The target is the filamentation induced by cAMP protein (Fic) from Desulfitobacteriaceae.

Target sequence: MSKIRSILDQQYPHFDHEKYPTVYEKAAMLWYFLTKNHCFVDGNKRVGFYAASILLKINGYSDNVDDDEAYAKAIQISCSQLTGKALDTYILELSHWLKERFPK

Starting binder sequence: MSEILDALLEMSDDEFEEFVSDKDIEDIVDALVIGMYFSIAENSEKYSEEKRELFRLVERIINLDPDAPDYEEERARALRDFVRSFGKFLKKI

Folding the sequences together gives this model.
């Protein structure tokens, strides 16, 4: 099974429309879980952000993000150890961070 | 991100093939495919012909057999087609 297929299979269960109804929430969820996923070379912290950016751009949202700011956020995600409701709250806040930086 | 995409669009086919075969770049390419795949899965009904082409190209990439003797060449070609179609799509919005 290809690396991409394996990663997609790991991420597919996270796509719960009732929990993450907006594209921003789906992008935040994808960013978070890909960043925590260690399948990428040297734990590449930018992969999650790039995937989330593509998801938003294909849905018609503009990119207005400083690369250094995105990397700093990716480091914060990578260092986090959140579960349960705290994780749910963090992903919601991350979706707001994206909404401010990817306007329609 | 737009700087990376612009560089990919400007490359010759030979430069592109060498670039995507570099293990250090593979993660960036994978991120593009992953983001595209989930966007299409969320918007499968009534989408433009450009979205349909992007979806077809993503399916082509993820269904490649890594054990096939021409895997690296086929992967490079599929990714080139994907990047070109994605660039056209972004310019329309």
């Amino acid at each position: 099974m290809s690396k991409i297929r394996s990663i997609l299979d790991q991420q597919y269960p996270h796509f719960d429309h009732e929990k993450y109804p907006t594209v921003y929430e789906k992008a935040a969820m994808l960013w978070y879980f890909l960043t925590k996923n260690h399948c990428f070379v040297d734990g590449n912290k930018r992969v999650g952000f790039y995937a989330a950016s593509i998801l938003l751009k294909i849905n018609g949202y503009s990119d207005n993000v400083d690369d250094d700011e995105a990397y700093a956020k990716a480091i914060q995600i990578s260092c986090s150890q959140l579960t349960g409701k705290a994780l749910d709250t963090y992903i919601l806040e991350l979706s707001h961070w994206l909404k401010e930086r990817f306007p329609k | 991100m737009s700087e990376i995409l612009d560089a990919l669009l400007e490359m010759s086919d030979d430069e592109f093939e060498e670039f995507v075969s570099d293990k250090d770049i593979e993660d960036i390419v994978d991120a593009l495919v992953i983001g595209m795949y989930f966007s299409i899965a969320e918007n499968s009904e009534k989408y433009s012909e450009e979205k349909r082409e992007l979806f077809r190209l993503v399916e082509r990439i993820i269904n490649l057999d890594p054990d096939a003797p021409d895997y690296e060449e086929e992967r490079a070609r599929a990714l080139r087609d994907f990047v070109r179609s994605f660039g056209k799509f972004l310019k329309k919005i």

Every structure and outcome below reflects how a prediction model sees the interface, and none was measured in a laboratory.

The first mutant combines L32E and F86A. In the starting binder, which is the initial incumbent, L32 on helix 3 rests against target I54, and F86 on helix 5 against target I54 and I58. Predicted binding is essentially unchanged, and neither mutation is kept. The glutamate still meets target I54, the alanine has no stable partner, and binder K51 gains a hydrogen bond to the backbone of target I58. Both positions may be tolerant, or gains and losses may cancel.

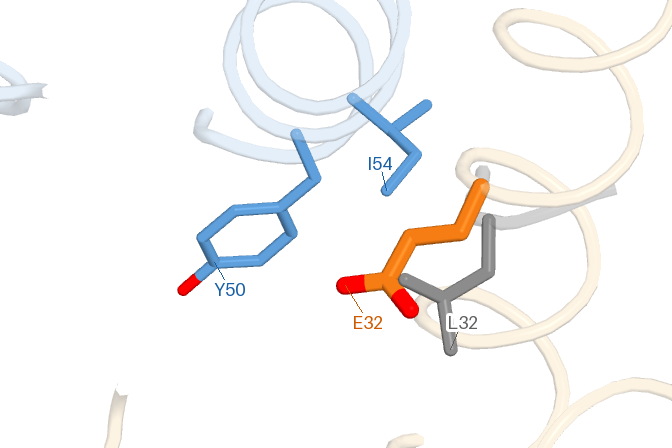
L32E beside target Y50 and I54, with the old side chain in gray, the new one in orange and target residues in blue. The close-ups each come from a single predicted structure, whose polar contacts are dashed; the text counts only contacts that most of the models share.

Y37F and F38N alter neighbours on binder helix 3. The tyrosine touches target L8, while the phenylalanine sits among target L8, Q11, Y12, F15 and L30. The predicted effect is strongly negative, and the pair is discarded. The mutant cannot be placed reliably on the target. A small polar amide probably fills this largely hydrophobic pocket poorly, although the loss of the tyrosine hydroxyl may also contribute.

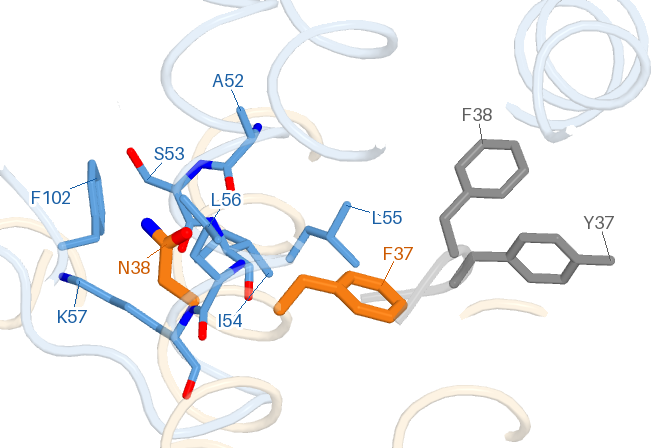
Y37F and F38N laid onto the incumbent's pose, with target residues including I54, L55, K57 and F102.

D30E lengthens a helix 3 aspartate that forms a salt bridge with target K3 and lies against target I4. Predicted binding is reduced, so the aspartate stays. No dependable binding mode emerges. Since the charge is preserved, the likely difficulty is the extra methylene, which could displace the carboxylate from the lysine.

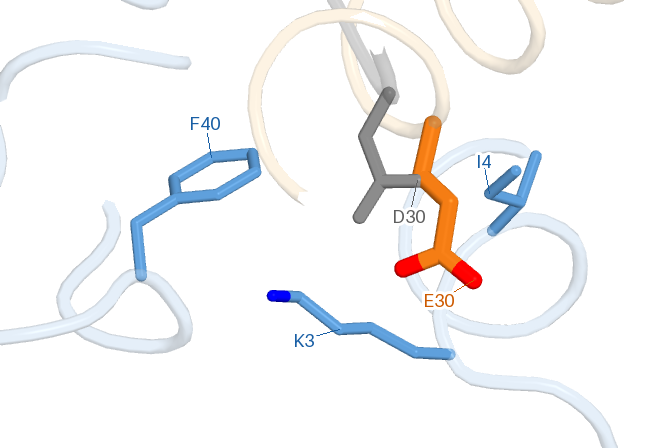
D30E laid onto the incumbent's pose, near target K3, I4 and F40.

The next mutant pairs A31I with E42Q. Binder A31 faces target V47 and Y50 from helix 3, and binder E42, in a loop, makes a salt bridge with target K26. The combination is predicted to be very harmful and is dropped. The arrangement of the complex becomes uncertain. A branched isoleucine may crowd a close-fitting spot, and neutral glutamine cannot keep the salt bridge, but the two effects cannot be separated here.

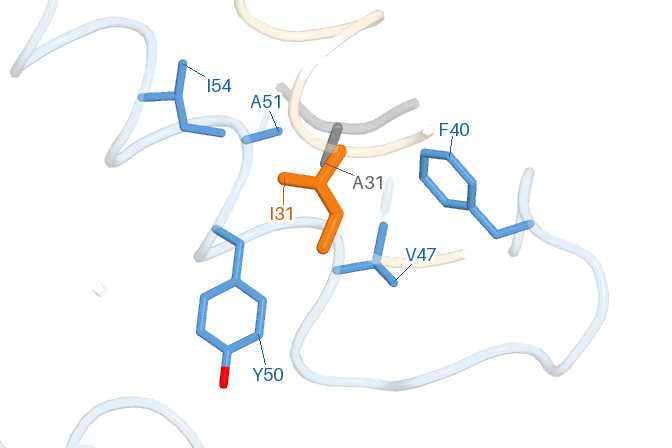
A31I among target F40, V47, Y50, A51 and I54.

D30R reverses the charge of the binder aspartate that contacts target K3 and I4. The predicted effect is negative, and the incumbent stands. There is again no trustworthy geometry to inspect. Arginine could repel the target lysine, but since glutamate also does worse, the position seems to favor a short side chain, and charge alone is not the explanation.

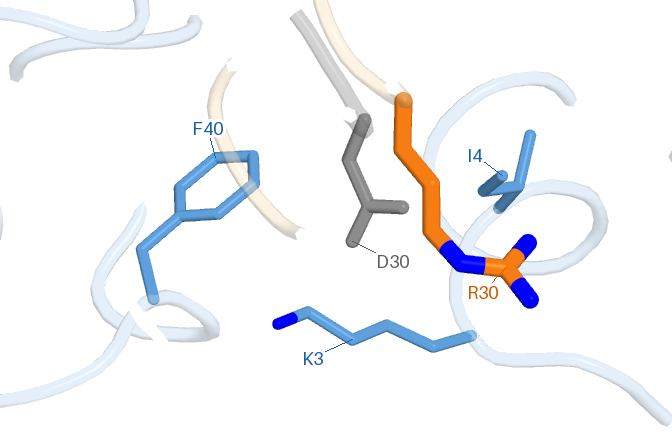
D30R superimposed on the incumbent's pose, with target K3, I4 and F40.

D27Q replaces another helix 3 aspartate, which forms a salt bridge with target K3, hydrogen bonds to the backbone of target V41, and touches target F40, N44 and V47. Predicted binding is sharply reduced, and the mutation is rejected. The binder no longer has a well-defined position. A longer, neutral side chain would lose the charge pairing and plausibly disturb the hydrogen bond as well.

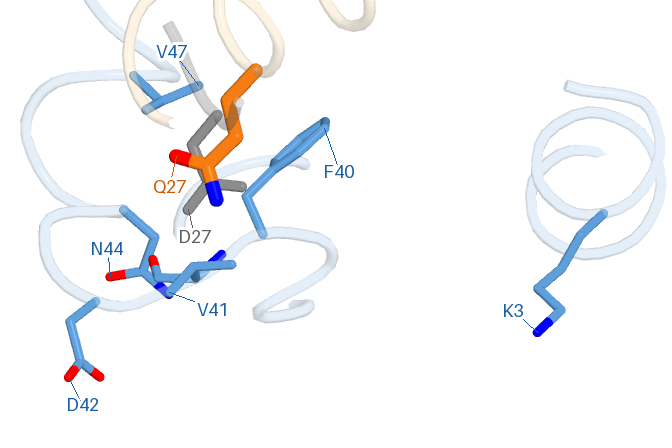
D27Q with target K3, F40, V41, N44 and V47.

D24E extends a helix 3 aspartate that has no consistent contact with the target. Predicted binding is improved, and this mutant becomes the incumbent. The glutamate just grazes V41 and G43 in a target loop. Its added reach may be the benefit, although such light contacts explain the gain only in part. The same substitution is unfavorable at binder position 30, where the aspartate already has a partner.

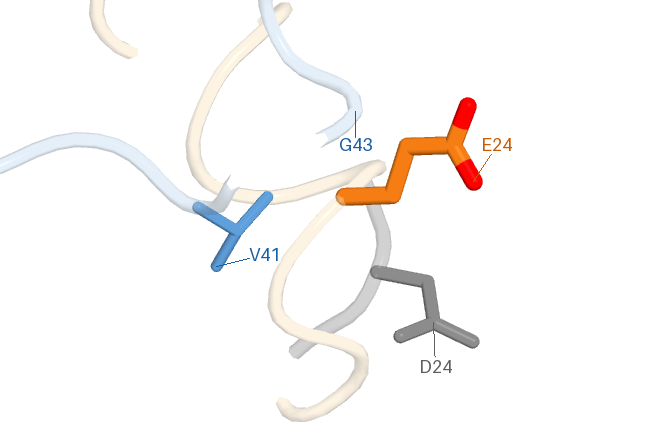
D24E next to target V41 and G43.

With D24E carried forward, A31Y puts an aromatic ring in place of the binder methyl group that rests on target V47. The mutation is predicted to be very harmful and is not retained. No convincing complex is obtained. Both mutants with a larger residue here fare badly, suggesting that helix 3 lies too close to the target to accommodate bulk at this position.

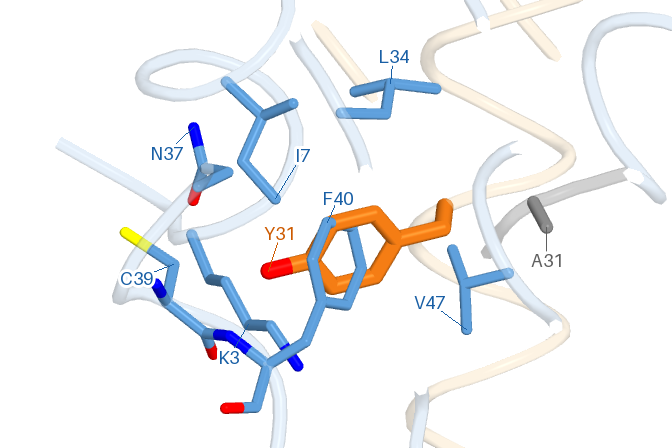
A31Y laid onto the incumbent's pose, with target residues including I7, L34, F40 and V47.

F38L exchanges the binder ring that lies among target L8, Q11, Y12, F15 and L30 for an aliphatic side chain. Predicted binding is reduced, so phenylalanine remains. Leucine keeps target L8, F15 and L30 but loses Q11 and Y12. Elsewhere, binder M1 meets target K57, binder I4 meets target Y50, and binder E3 approaches the like-charged target D67. The pocket appears to reward the size and shape of the ring as well as its hydrophobicity.

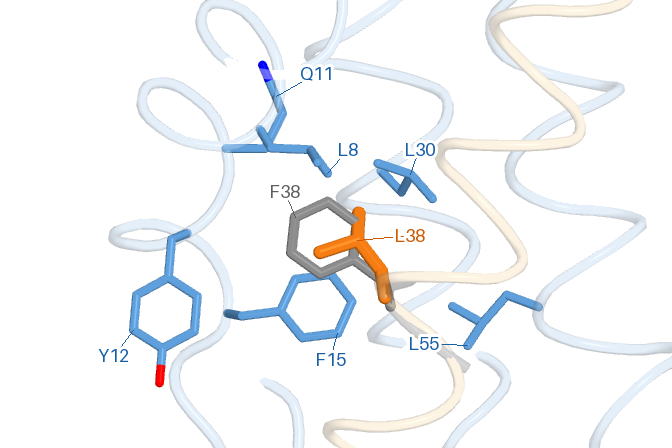
F38L with target L8, Q11, Y12, F15, L30 and L55.

M1F changes the binder's N-terminal residue, which leans on target Y50 and I54. It is predicted to be harmless but offers no clear gain, and the methionine is kept. Phenylalanine touches the same residues and adds a backbone hydrogen bond to target D67. Either hydrophobic side chain seems adequate at this presumably flexible end.

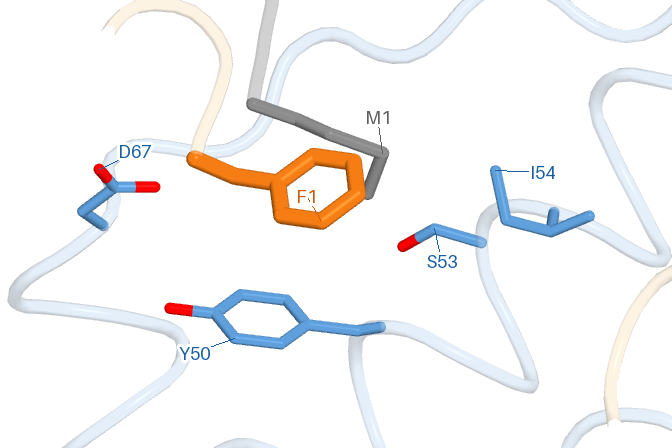
M1F near target Y50, S53, I54 and D67.

I4N and I93V alter opposite ends of the binder. Its I4, in helix 1, has no lasting target contact, and its terminal I93 only brushes target K57. The predicted effect is negative, and both are set aside. Neither new residue engages the target steadily, so the contacts do little to explain the result. One possibility is that asparagine, a poor helix former, unsettles helix 1.

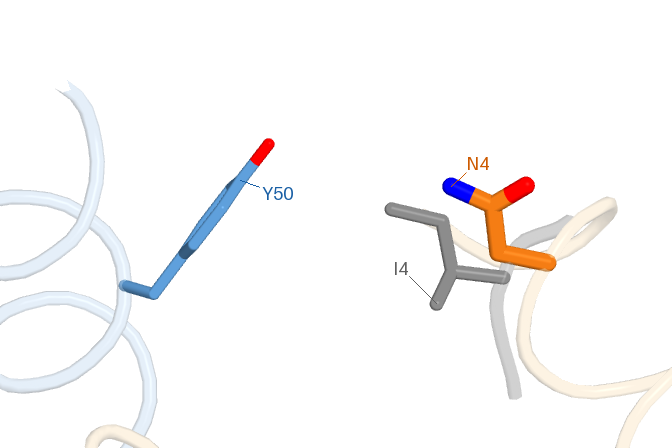
Binder mutation I4N with target Y50.

L32F enlarges the helix 3 leucine that lies against target I54. Predicted binding is greatly improved, and L32F joins D24E in the incumbent. The ring keeps target I54 and also reaches target Y50. Binder M1 gains a contact with target K57, while binder K23 loses target V41 and binder I34 loses target I7. Covering the target tyrosine as well as the isoleucine probably accounts for the gain, since neither leucine nor the earlier glutamate does so.

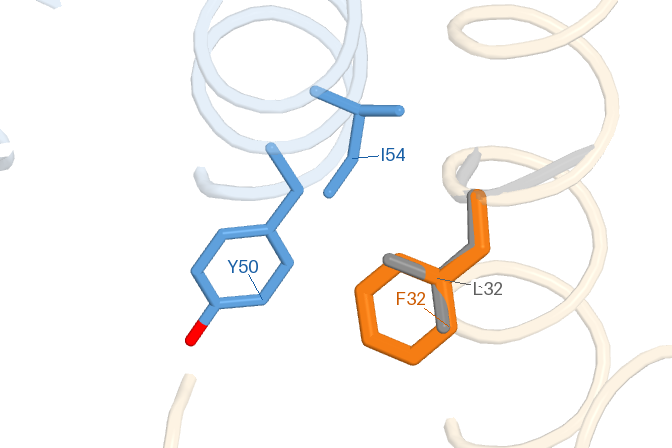
L32F beside target Y50 and I54.

V33E introduces a charge where a helix 3 valine touches target I4. The predicted effect is strongly negative, and valine is retained. The prediction settles on no reliable placement. Pressing a carboxylate against a hydrocarbon side chain would strip away water without offering a polar partner, which is the likely cost.

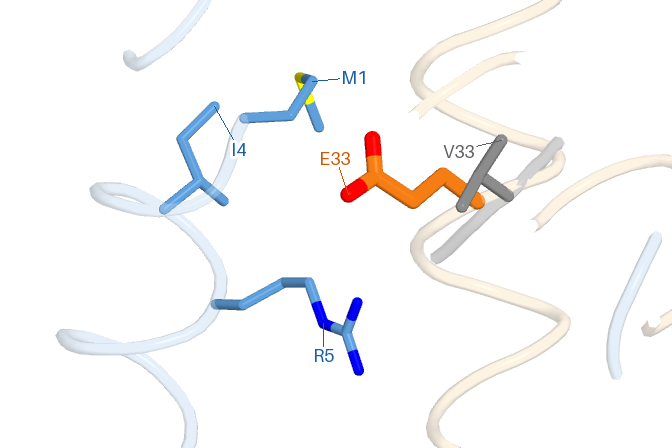
V33E with target M1, I4 and R5.

I28V and F86L each make a hydrophobic binder residue smaller. The isoleucine, on helix 3, contacts target Y50, and the phenylalanine, on helix 5, now contacts target I54. The pair is predicted to be helpful, and both enter the incumbent. Valine keeps target Y50, and leucine lightly touches target I54 and I58. Binder A31 gains target A51, while binder E3 comes near the similarly charged target D67. Less bulk may let helix 3 seat more closely, but neither mutation can be credited alone.

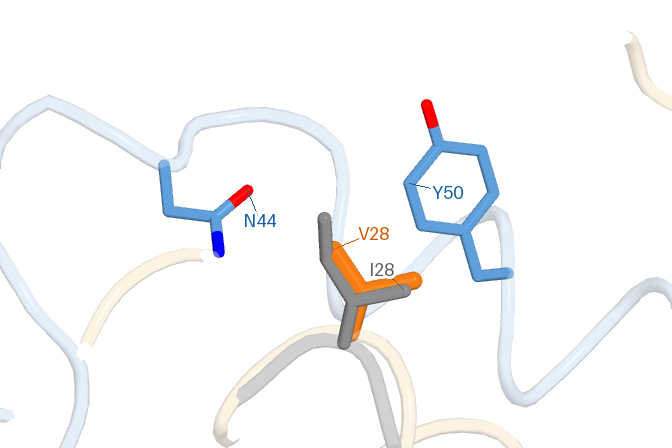
I28V near target N44 and Y50.

I61L moves the branch point of a helix 4 side chain that only skims target I4. Predicted binding is reduced, and the incumbent is unaltered. Leucine makes no persistent target contact, although neighbouring binder I62 gains target I4 and R5. These contacts give no clear explanation, and the cause may lie in the binder's internal packing.

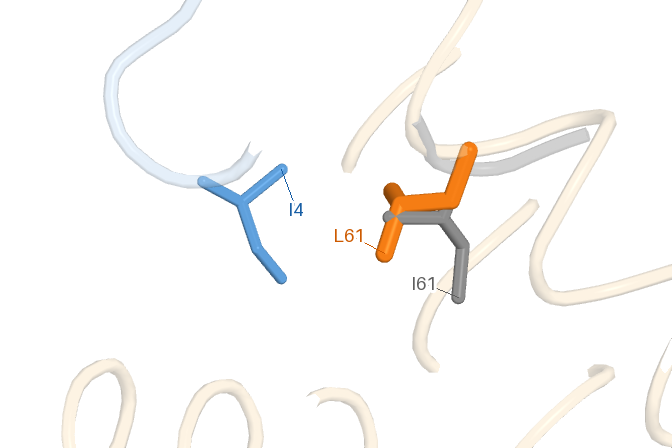
I61L with target I4.

G35V adds a side chain to helix 3 where glycine makes glancing contact with target L30, A51, I54 and L55. The mutation is predicted to be very harmful and is discarded. Valine meets target F15, L30 and L55, and the binder shifts. Binder E24 trades target V41 and N44 for target H38, and binder V28 picks up target L34 and H38. Glycine probably permits a close approach that valine obstructs.

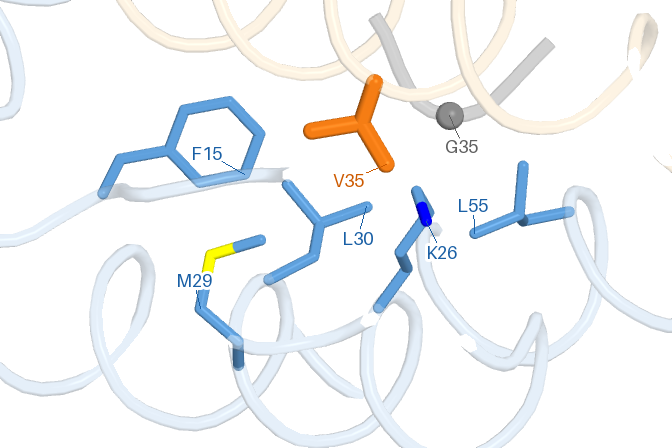
G35V with the old binder laid onto the new pose, showing target F15, K26, M29, L30 and L55.

The best design overall carries D24E, I28V, L32F and F86L. Its predicted binding is greatly improved over the start, and its interface is modelled with confidence.

Final binder sequence: MSEILDALLEMSDDEFEEFVSDKEIEDVVDAFVIGMYFSIAENSEKYSEEKRELFRLVERIINLDPDAPDYEEERARALRDFVRSLGKFLKKI

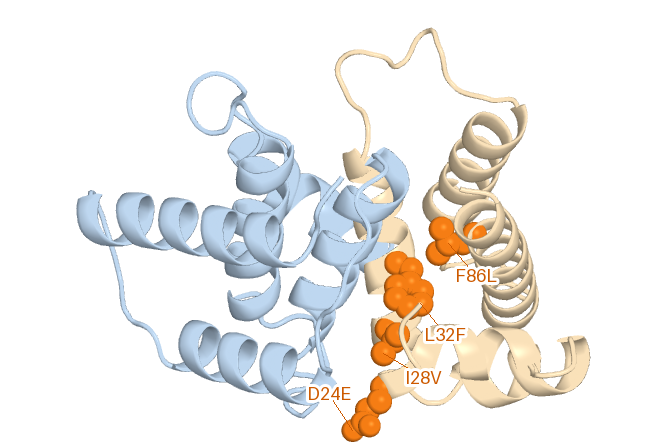
The whole final complex, with the target in pale blue, the binder in pale orange and side chains that differ from the start as orange spheres.

Against this target, the predictions favor a binder that lays one helix closely along a mostly hydrophobic surface. On that helix, aromatic rings suit binder position 38, in the pocket of target L8, Q11, Y12, F15 and L30, and binder position 32, across target Y50 and I54. Nonpolar binder V33, I34 and M36, together with Y37, cover target residues including I4, L8 and I58. Toward the start of the helix, acids of the appropriate length are preferred: glutamate at binder 24, reaching target V41 and N44, and aspartate at binder 27, paired with target K3. Aspartate is also favored at binder 30, although in the final model it retains only its contact with target I4. Valine at binder 28 and leucine at binder 86 are favored as a pair.

The predictions argue against adding bulk at binder A31 or G35, placing an acid at binder 33, shrinking binder F38, or exchanging binder D27 and D30 for longer side chains. They also caution that binder residues with little target contact, such as I61, are not necessarily free to change.